A methionine sits in the middle of this site, on a helical surface of a HerA helicase domain-containing protein from Clostridium, with greasy side chains around it and charged ones farther out. A 78-residue minibinder meets this surface with its first and third helices.

Target sequence: MKKSIDNNIELQKFKDEFESNLKIYEGKPGGGKSFSAKSEINQLSLMEDINIYVIDSHKEYKKLDRENVNINNDIENIFEILDDIYEKSGVLTVNQKTIVYIENFELYCRGREKQIKFLDYAEKLKHHGISFVLIVQDLEFMDRLIRNMYLLYCGEHYEFNRD

Starting binder: DDDEDPESIVQRLLARFIRRAIRRLRRDDDLPPPPPGTPIVDDGVLDGLSPDAALTIAFNIARVVRAYRAARRARRRR

Predicted complex (target, then binder):
Amino acid sequence: MKKSIDNNIELQKFKDEFESNLKIYEGKPGGGKSFSAKSEINQLSLMEDINIYVIDSHKEYKKLDRENVNINNDIENIFEILDDIYEKSGVLTVNQKTIVYIENFELYCRGREKQIKFLDYAEKLKHHGISFVLIVQDLEFMDRLIRNMYLLYCGEHYEFNRD
Amino acid sequence: DDDEDPESIVQRLLARFIRRAIRRLRRDDDLPPPPPGTPIVDDGVLDGLSPDAALTIAFNIARVVRAYRAARRARRRR
């Protein structure tokens, strides 16, 4: 019998005691995860120390007329945009923070190798003031080991359901 | 170097997660010493562990840290 490591209560409390730059918004279409992300972006964009990137190939996010919000609609290789974001963060002051919203994250990280590489990137970029919000329908596109590594690392995991 | 295989990345990340947890536990002088078998933190101490074993260690450390902090909060309320 396989040993269970899916004690979600203990995993969530573990995340609360470690600093993490990763959040996961999980839920079916229409469950409110994109609405919550849009509301957050609107509020955060009013803060002068925040830079926001939105990776949004399905064009779910409307353009904001604000200099600190960048919406990217034509991304095939997520690691290229992450490299660009990292390079730009090197010119920011230590008080500047960057938040990257990745709508439909499963579009960009199919396969175990990319999923592992992304998590490694995210962990390294923490030291550069870069944070991530992954918006997914569910985490079942990842195998159990990789899914549990994401859940172990992330600071907040929100599940959105329709009433 | 730049072509690190995915399994090596998995091991390195899990070792970092465990090392971070152990450092948090050891920084608090009011906490008891770590449980027996808690790894001594360095970059190589966790080499050779299966990913499932490393995850189990990480979850167990998290439970210990949480239990100590809950017990400490309860004593302060008295």

Every structure and binding effect described here is computed rather than measured. Each mutant is compared with its parent, the best design up to that point, and all mutations are in the binder.

## Mutant 1

Do F to Y at position 17 and L to Y at position 25 compromise recognition of the target?

Result: No, predicted recognition improves, and this mutant becomes the parent. Y17 keeps the old ring's packing against target L152 and Y153 while adding a hydroxyl. Position 25 has no steady contact before or after. The pose shifts: binder L13 gains a backbone hydrogen bond to target Y153, and binder F59 and V65 reach target L151 and F18, while binder R16 loses its salt bridge to target E123. Neither tyrosine can be credited alone.

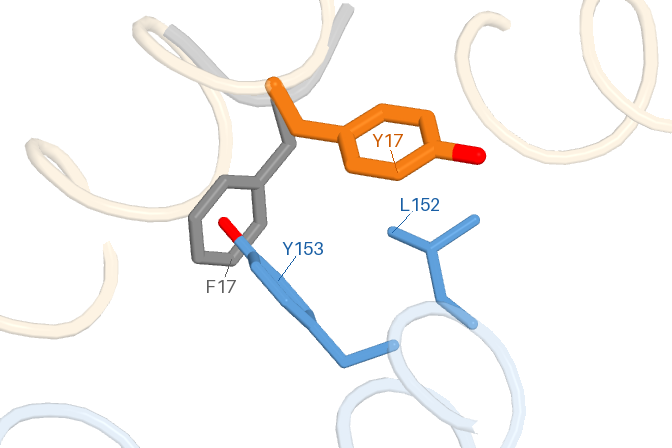
F to Y at position 17 near target L152 and Y153, with the old binder laid onto the new pose, the old side chain gray, the new one orange and target residues blue. Throughout, dashed lines are the polar contacts of just the one model drawn; a bond that most other predictions lack is treated as absent in the text.

## Mutant 2

Does F to Q at position 59 do anything to binding?

Result: Yes, it greatly strengthens predicted binding, and the mutation is kept. In helix 3, F59 lies against target N148, L151 and L152, whereas Q59 only grazes N148 and L152. Binder L55 also loses touch with target M149. Less contact fares better here, perhaps because a flexible, polar side chain suits the edge of the patch better than a bulky ring.

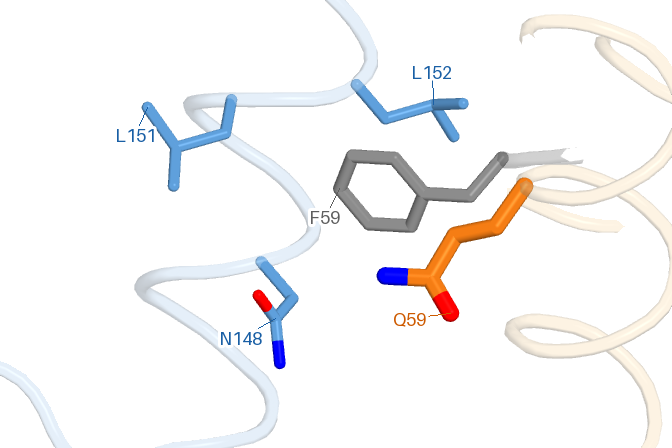
F to Q at position 59, with target N148, L151 and L152.

## Mutant 3

After R to F at position 24, Q to L at 59 and R to L at 72, does the binder attach better?

Result: No, it is predicted to attach far less well, so the parent stays. F24 trades a hydrogen bond to the backbone of target F14 for packing on target F14 and F18. L59 rests on target N148, and position 72 remains out of contact. Binder R16 regains its salt bridge, but binder L13 loses its hydrogen bond and Y17 slips off target F18. The new greasy contacts may not repay these losses.

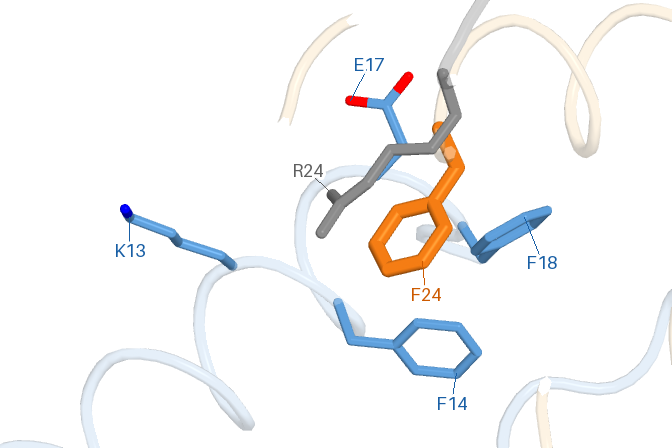
R to F at position 24, with target K13, F14, E17 and F18.

## Mutant 4

Does V to I at position 10 compromise recognition?

Result: Yes, predicted recognition suffers, and the parent stands. In helix 1, V10 packs against target I116 and M149. Isoleucine, one carbon larger, keeps both and also reaches target L145 and I146. That looks like a good hydrophobic match, so the contacts do not explain the decline.

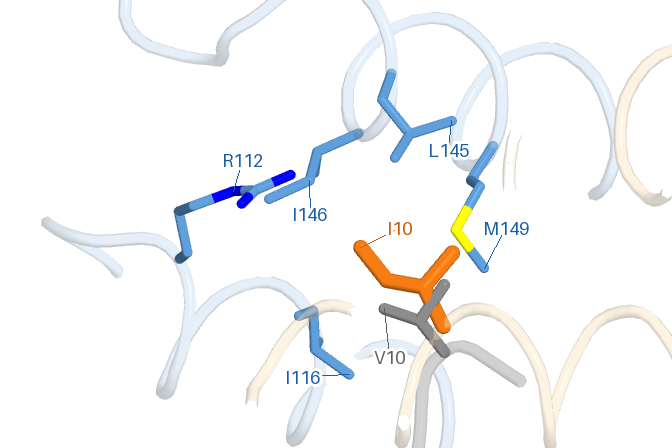
V to I at position 10, with target R112, I116, L145, I146 and M149.

## Mutant 5

Do I to P at position 61 and V to I at 65 have any effect on binding?

Result: Yes, they sharply weaken predicted binding and are discarded. Both original residues press on target F18 from helix 3, while the mutant has no reliable placement. Proline lacks the backbone hydrogen that a helix needs, making it the likelier culprit, though it is not tested alone.

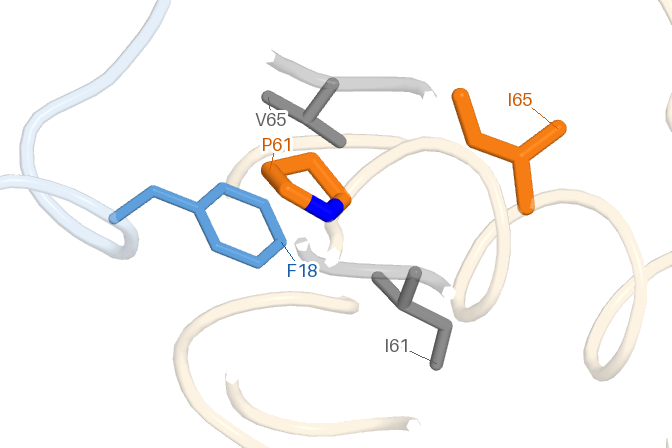
I to P at position 61 and V to I at 65, laid onto the parent's pose beside target F18.

## Mutant 6

Does the binder hold on better after I to L at position 9?

Result: No, it is expected to hold on far less well, and I9 is retained. I9 lies against target I116 and D120, but with leucine the binding position becomes uncertain. The two residues are isomers that branch at different carbons, which suggests that shape matters here as well as greasiness.

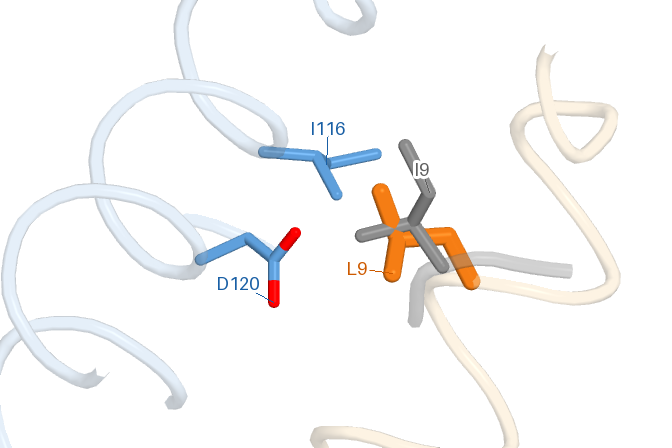
I to L at position 9, with target I116 and D120.

## Mutant 7

Is recognition compromised by V to I at position 10, R to D at 16 and I to Q at 22?

Result: No, predicted recognition is about the same, and the parent stays. I10 again adds target L145 and I146 to its contacts. Binder R16 only brushes target D120 and E123, and its replacement makes no steady contact. Neither residue at position 22 does either. Binder R24 gains packing on target F18 while binder L13 loses target E123, so small effects may cancel.

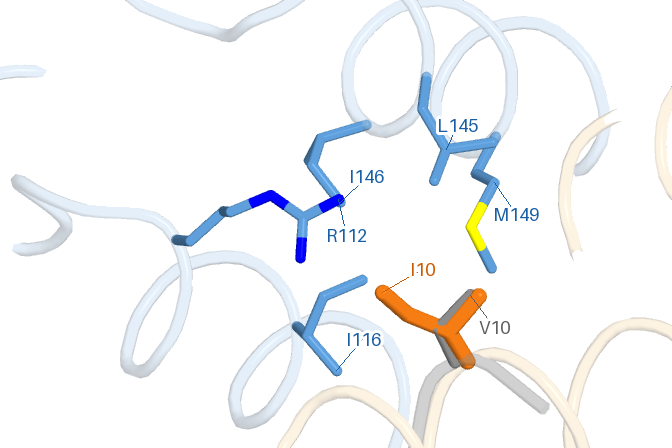
V to I at position 10, among target R112, I116, L145, I146 and M149.

## Mutant 8

Does V to P at position 41 do anything to binding?

Result: Yes, it weakens predicted binding and is dropped. Neither residue at this loop position steadily touches the target, so the contacts offer no explanation. Proline might restrict the loop in a way that affects the binder's own fold.

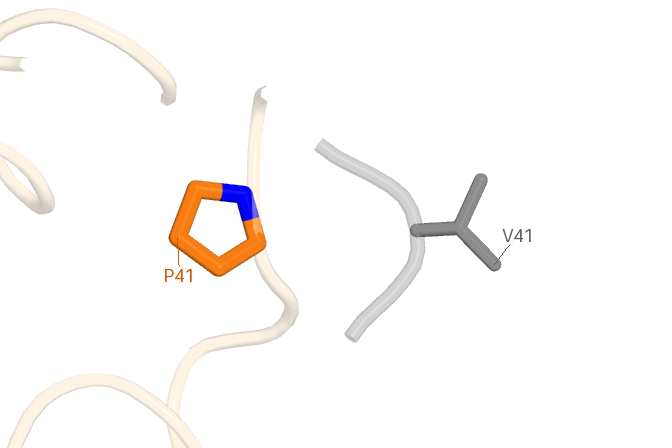
V to P at position 41, with no target residue close enough to draw.

## Mutant 9

After R to N at position 24 and R to E at both 72 and 73, does the binder attach better?

Result: No, modelled attachment is much poorer, and the parent remains. N24 loses arginine's hydrogen bond to the backbone of target F14. Positions 72 and 73 stay out of contact, but their charges reverse. Binder Y17 gains target M149, yet it and binder A21 both leave target F18, and binder L13 loses its hydrogen bond. The looser hold on F18 may contribute, as may the added negative charge.

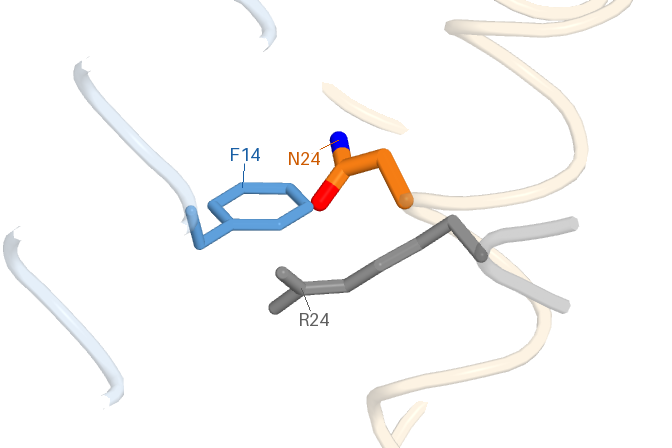
R to N at position 24, with target F14.

## Mutant 10

Do Y to T at position 17, L to K at 55 and R to K at 66 compromise recognition?

Result: Yes, predicted recognition is badly compromised, with no dependable pose, and none is kept. In the parent, Y17 spans target F18, L152 and Y153, L55 packs on target L145 and N148, and R66 hydrogen bonds to the backbone of target L152 and C154. Losing the ring, putting charge on a greasy surface or altering the hydrogen bond donor could each hurt.

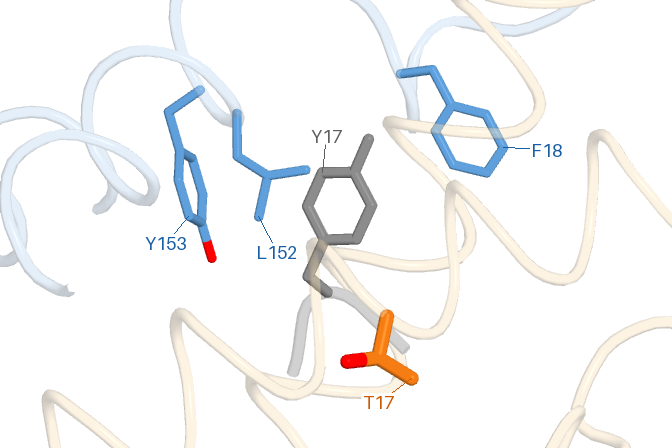
Y to T at position 17, laid onto the parent's pose with target F18, L152 and Y153.

## Mutant 11

Do R to Y at position 16 and R to H at 76 affect binding at all?

Result: Yes, predicted binding is far weaker, so the parent stays. Binder R16 only skims target D120 and E123, and R76 has no steady partner, yet the mutant cannot be placed with confidence. Those contacts do not explain it. Mutant 7 tolerates aspartate at 16, so arginine does not seem essential there.

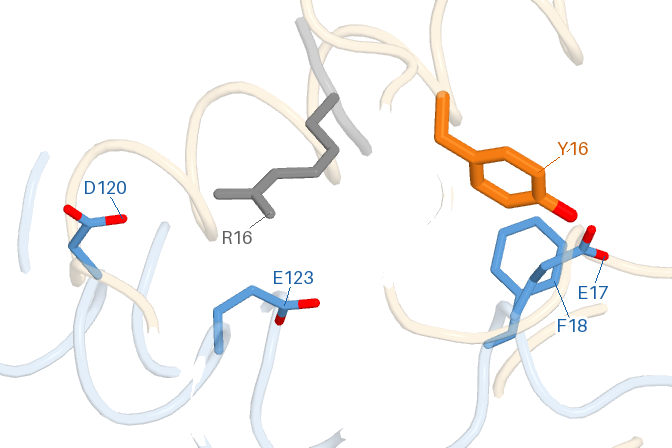
R to Y at position 16, laid onto the parent's pose with target E17, F18, D120 and E123.

## Mutant 12

Does the binder attach better after D to S at position 1, V to I at 10 and A to L at 54?

Result: Yes, it is predicted to attach better, and this is the new parent. I10 widens its packing as before, while positions 1 and 54 remain out of contact. Binder R24 gains salt bridges to target D16 and E17 and packs on target F18, and binder R20 no longer sits near the like charge of target K126. Since I10 alone fares worse, the gain appears to depend on its companions, perhaps acting indirectly.

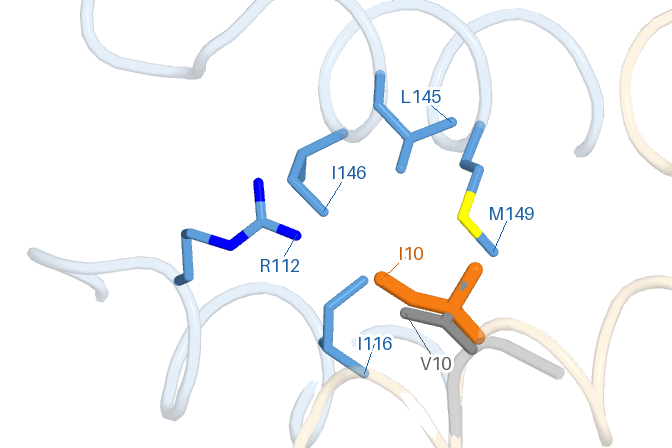
V to I at position 10, beside target R112, I116, L145, I146 and M149.

## Mutant 13

Do L to R at position 14 and I to M at 61 compromise recognition?

Result: Yes, computed recognition falls steeply, and both are rejected. The parent's L14 packs on target M149 and its I61 on target F18, but the mutant finds no convincing pose. Arginine's charge is probably a poor match for the greasy methionine, although the change at 61 may share the blame.

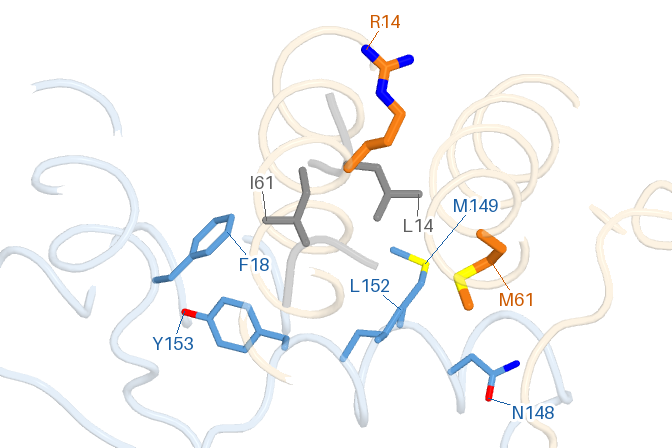
L to R at position 14 and I to M at 61, with target F18, N148, M149, L152 and Y153.

## Mutant 14

Do P to E at position 6, L to P at 31 and Q to L at 59 do anything to binding?

Result: Yes, they greatly weaken predicted binding, leaving the pose uncertain and the parent in place. P6 rests on target E113, where a glutamate could be repelled. L31 reaches target F18 from a loop that proline could reshape. Leucine replaces the lightly touching Q59 in a second unsuccessful mutant, again without being isolated.

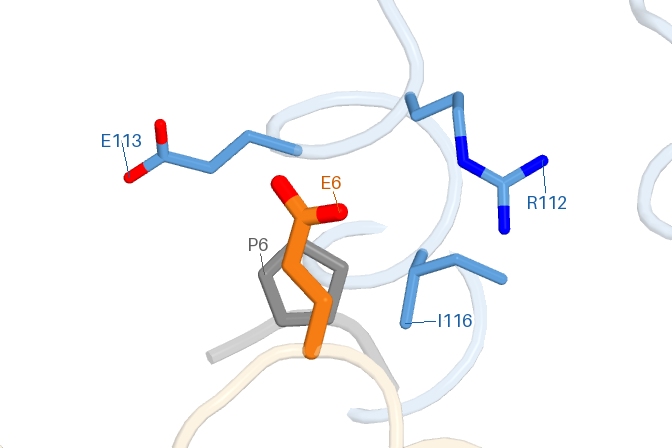
P to E at position 6, laid onto the parent's pose with target R112, E113 and I116.

## Mutant 15

After Y to A at position 17 and R to S at 20, does the binder attach better?

Result: No, predicted attachment is far worse, with no trustworthy pose, so both are dropped. Binder Y17 covers target L152 and Y153, and binder R20 forms a salt bridge with target E123. Alanine and serine are probably too small to replace either interaction.

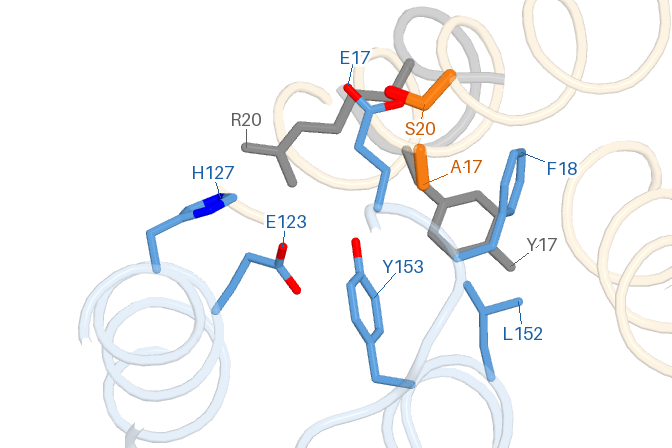
Y to A at position 17 and R to S at 20, laid onto the parent's pose with target E17, F18, E123, H127, L152 and Y153.

## Mutant 16

Do R to T at position 24 and D to A at 29 compromise recognition?

Result: No, predicted recognition improves, and both are kept. T24 gives up the salt bridges to target D16 and E17 but still packs on target F18. Position 29 has no steady contact either way. Binder R23 now pairs with target E17, and binder R20 hydrogen bonds to that residue's backbone, though R20 is back near target K126 and a few contacts elsewhere lapse. Neighboring arginines seem to take over part of R24's role, but the two mutations cannot be separated.

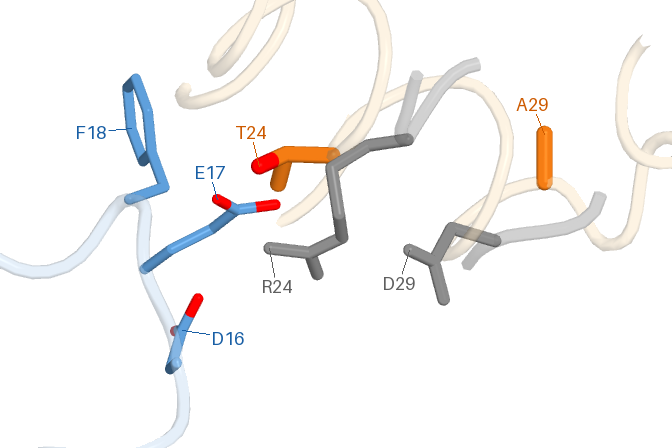
R to T at position 24 and D to A at 29, with target D16, E17 and F18.

## What the target favors

Mutant 16 is the best design overall, predicted to bind far better than the start and with a confidently modelled interface. Its new residues are S1, I10, Y17, T24, Y25, A29, L54 and Q59.

Final binder: SDDEDPESIIQRLLARYIRRAIRTYRRDADLPPPPPGTPIVDDGVLDGLSPDALLTIAQNIARVVRAYRAARRARRRR

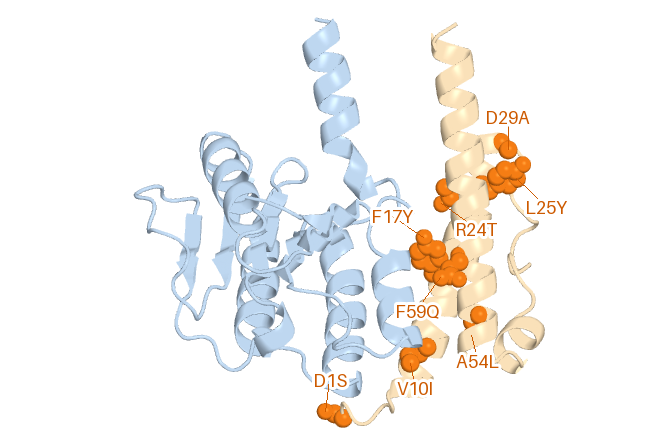
The final complex, with the target pale blue, the binder pale orange and side chains that differ from the start as orange spheres.

The predictions favor a hydrophobic center, with binder I10, L13, L14 and L55 gathered around target M149 and isoleucine at position 9 against target I116. They favor an aromatic ring at binder position 17, spanning target F18, L152 and Y153, with binder A21, T24 and V65 also covering F18. At position 59, polar glutamine is preferred to phenylalanine.

Around this center, the best model pairs opposite charges: binder E7, R12, R20, R23, D52 and R69 meet target R112, D120, E123, E17, R144 and D16, respectively.

The predictions argue against leucine at 9 and proline at 41. Less certainly, because these changes come in combinations, they disfavor small residues at 17, charge at 14 or 55, glutamate at 6 and proline within helix 3. Extra contact is no guarantee of better predicted binding, and isoleucine at 10 is favored only in the company of other mutations.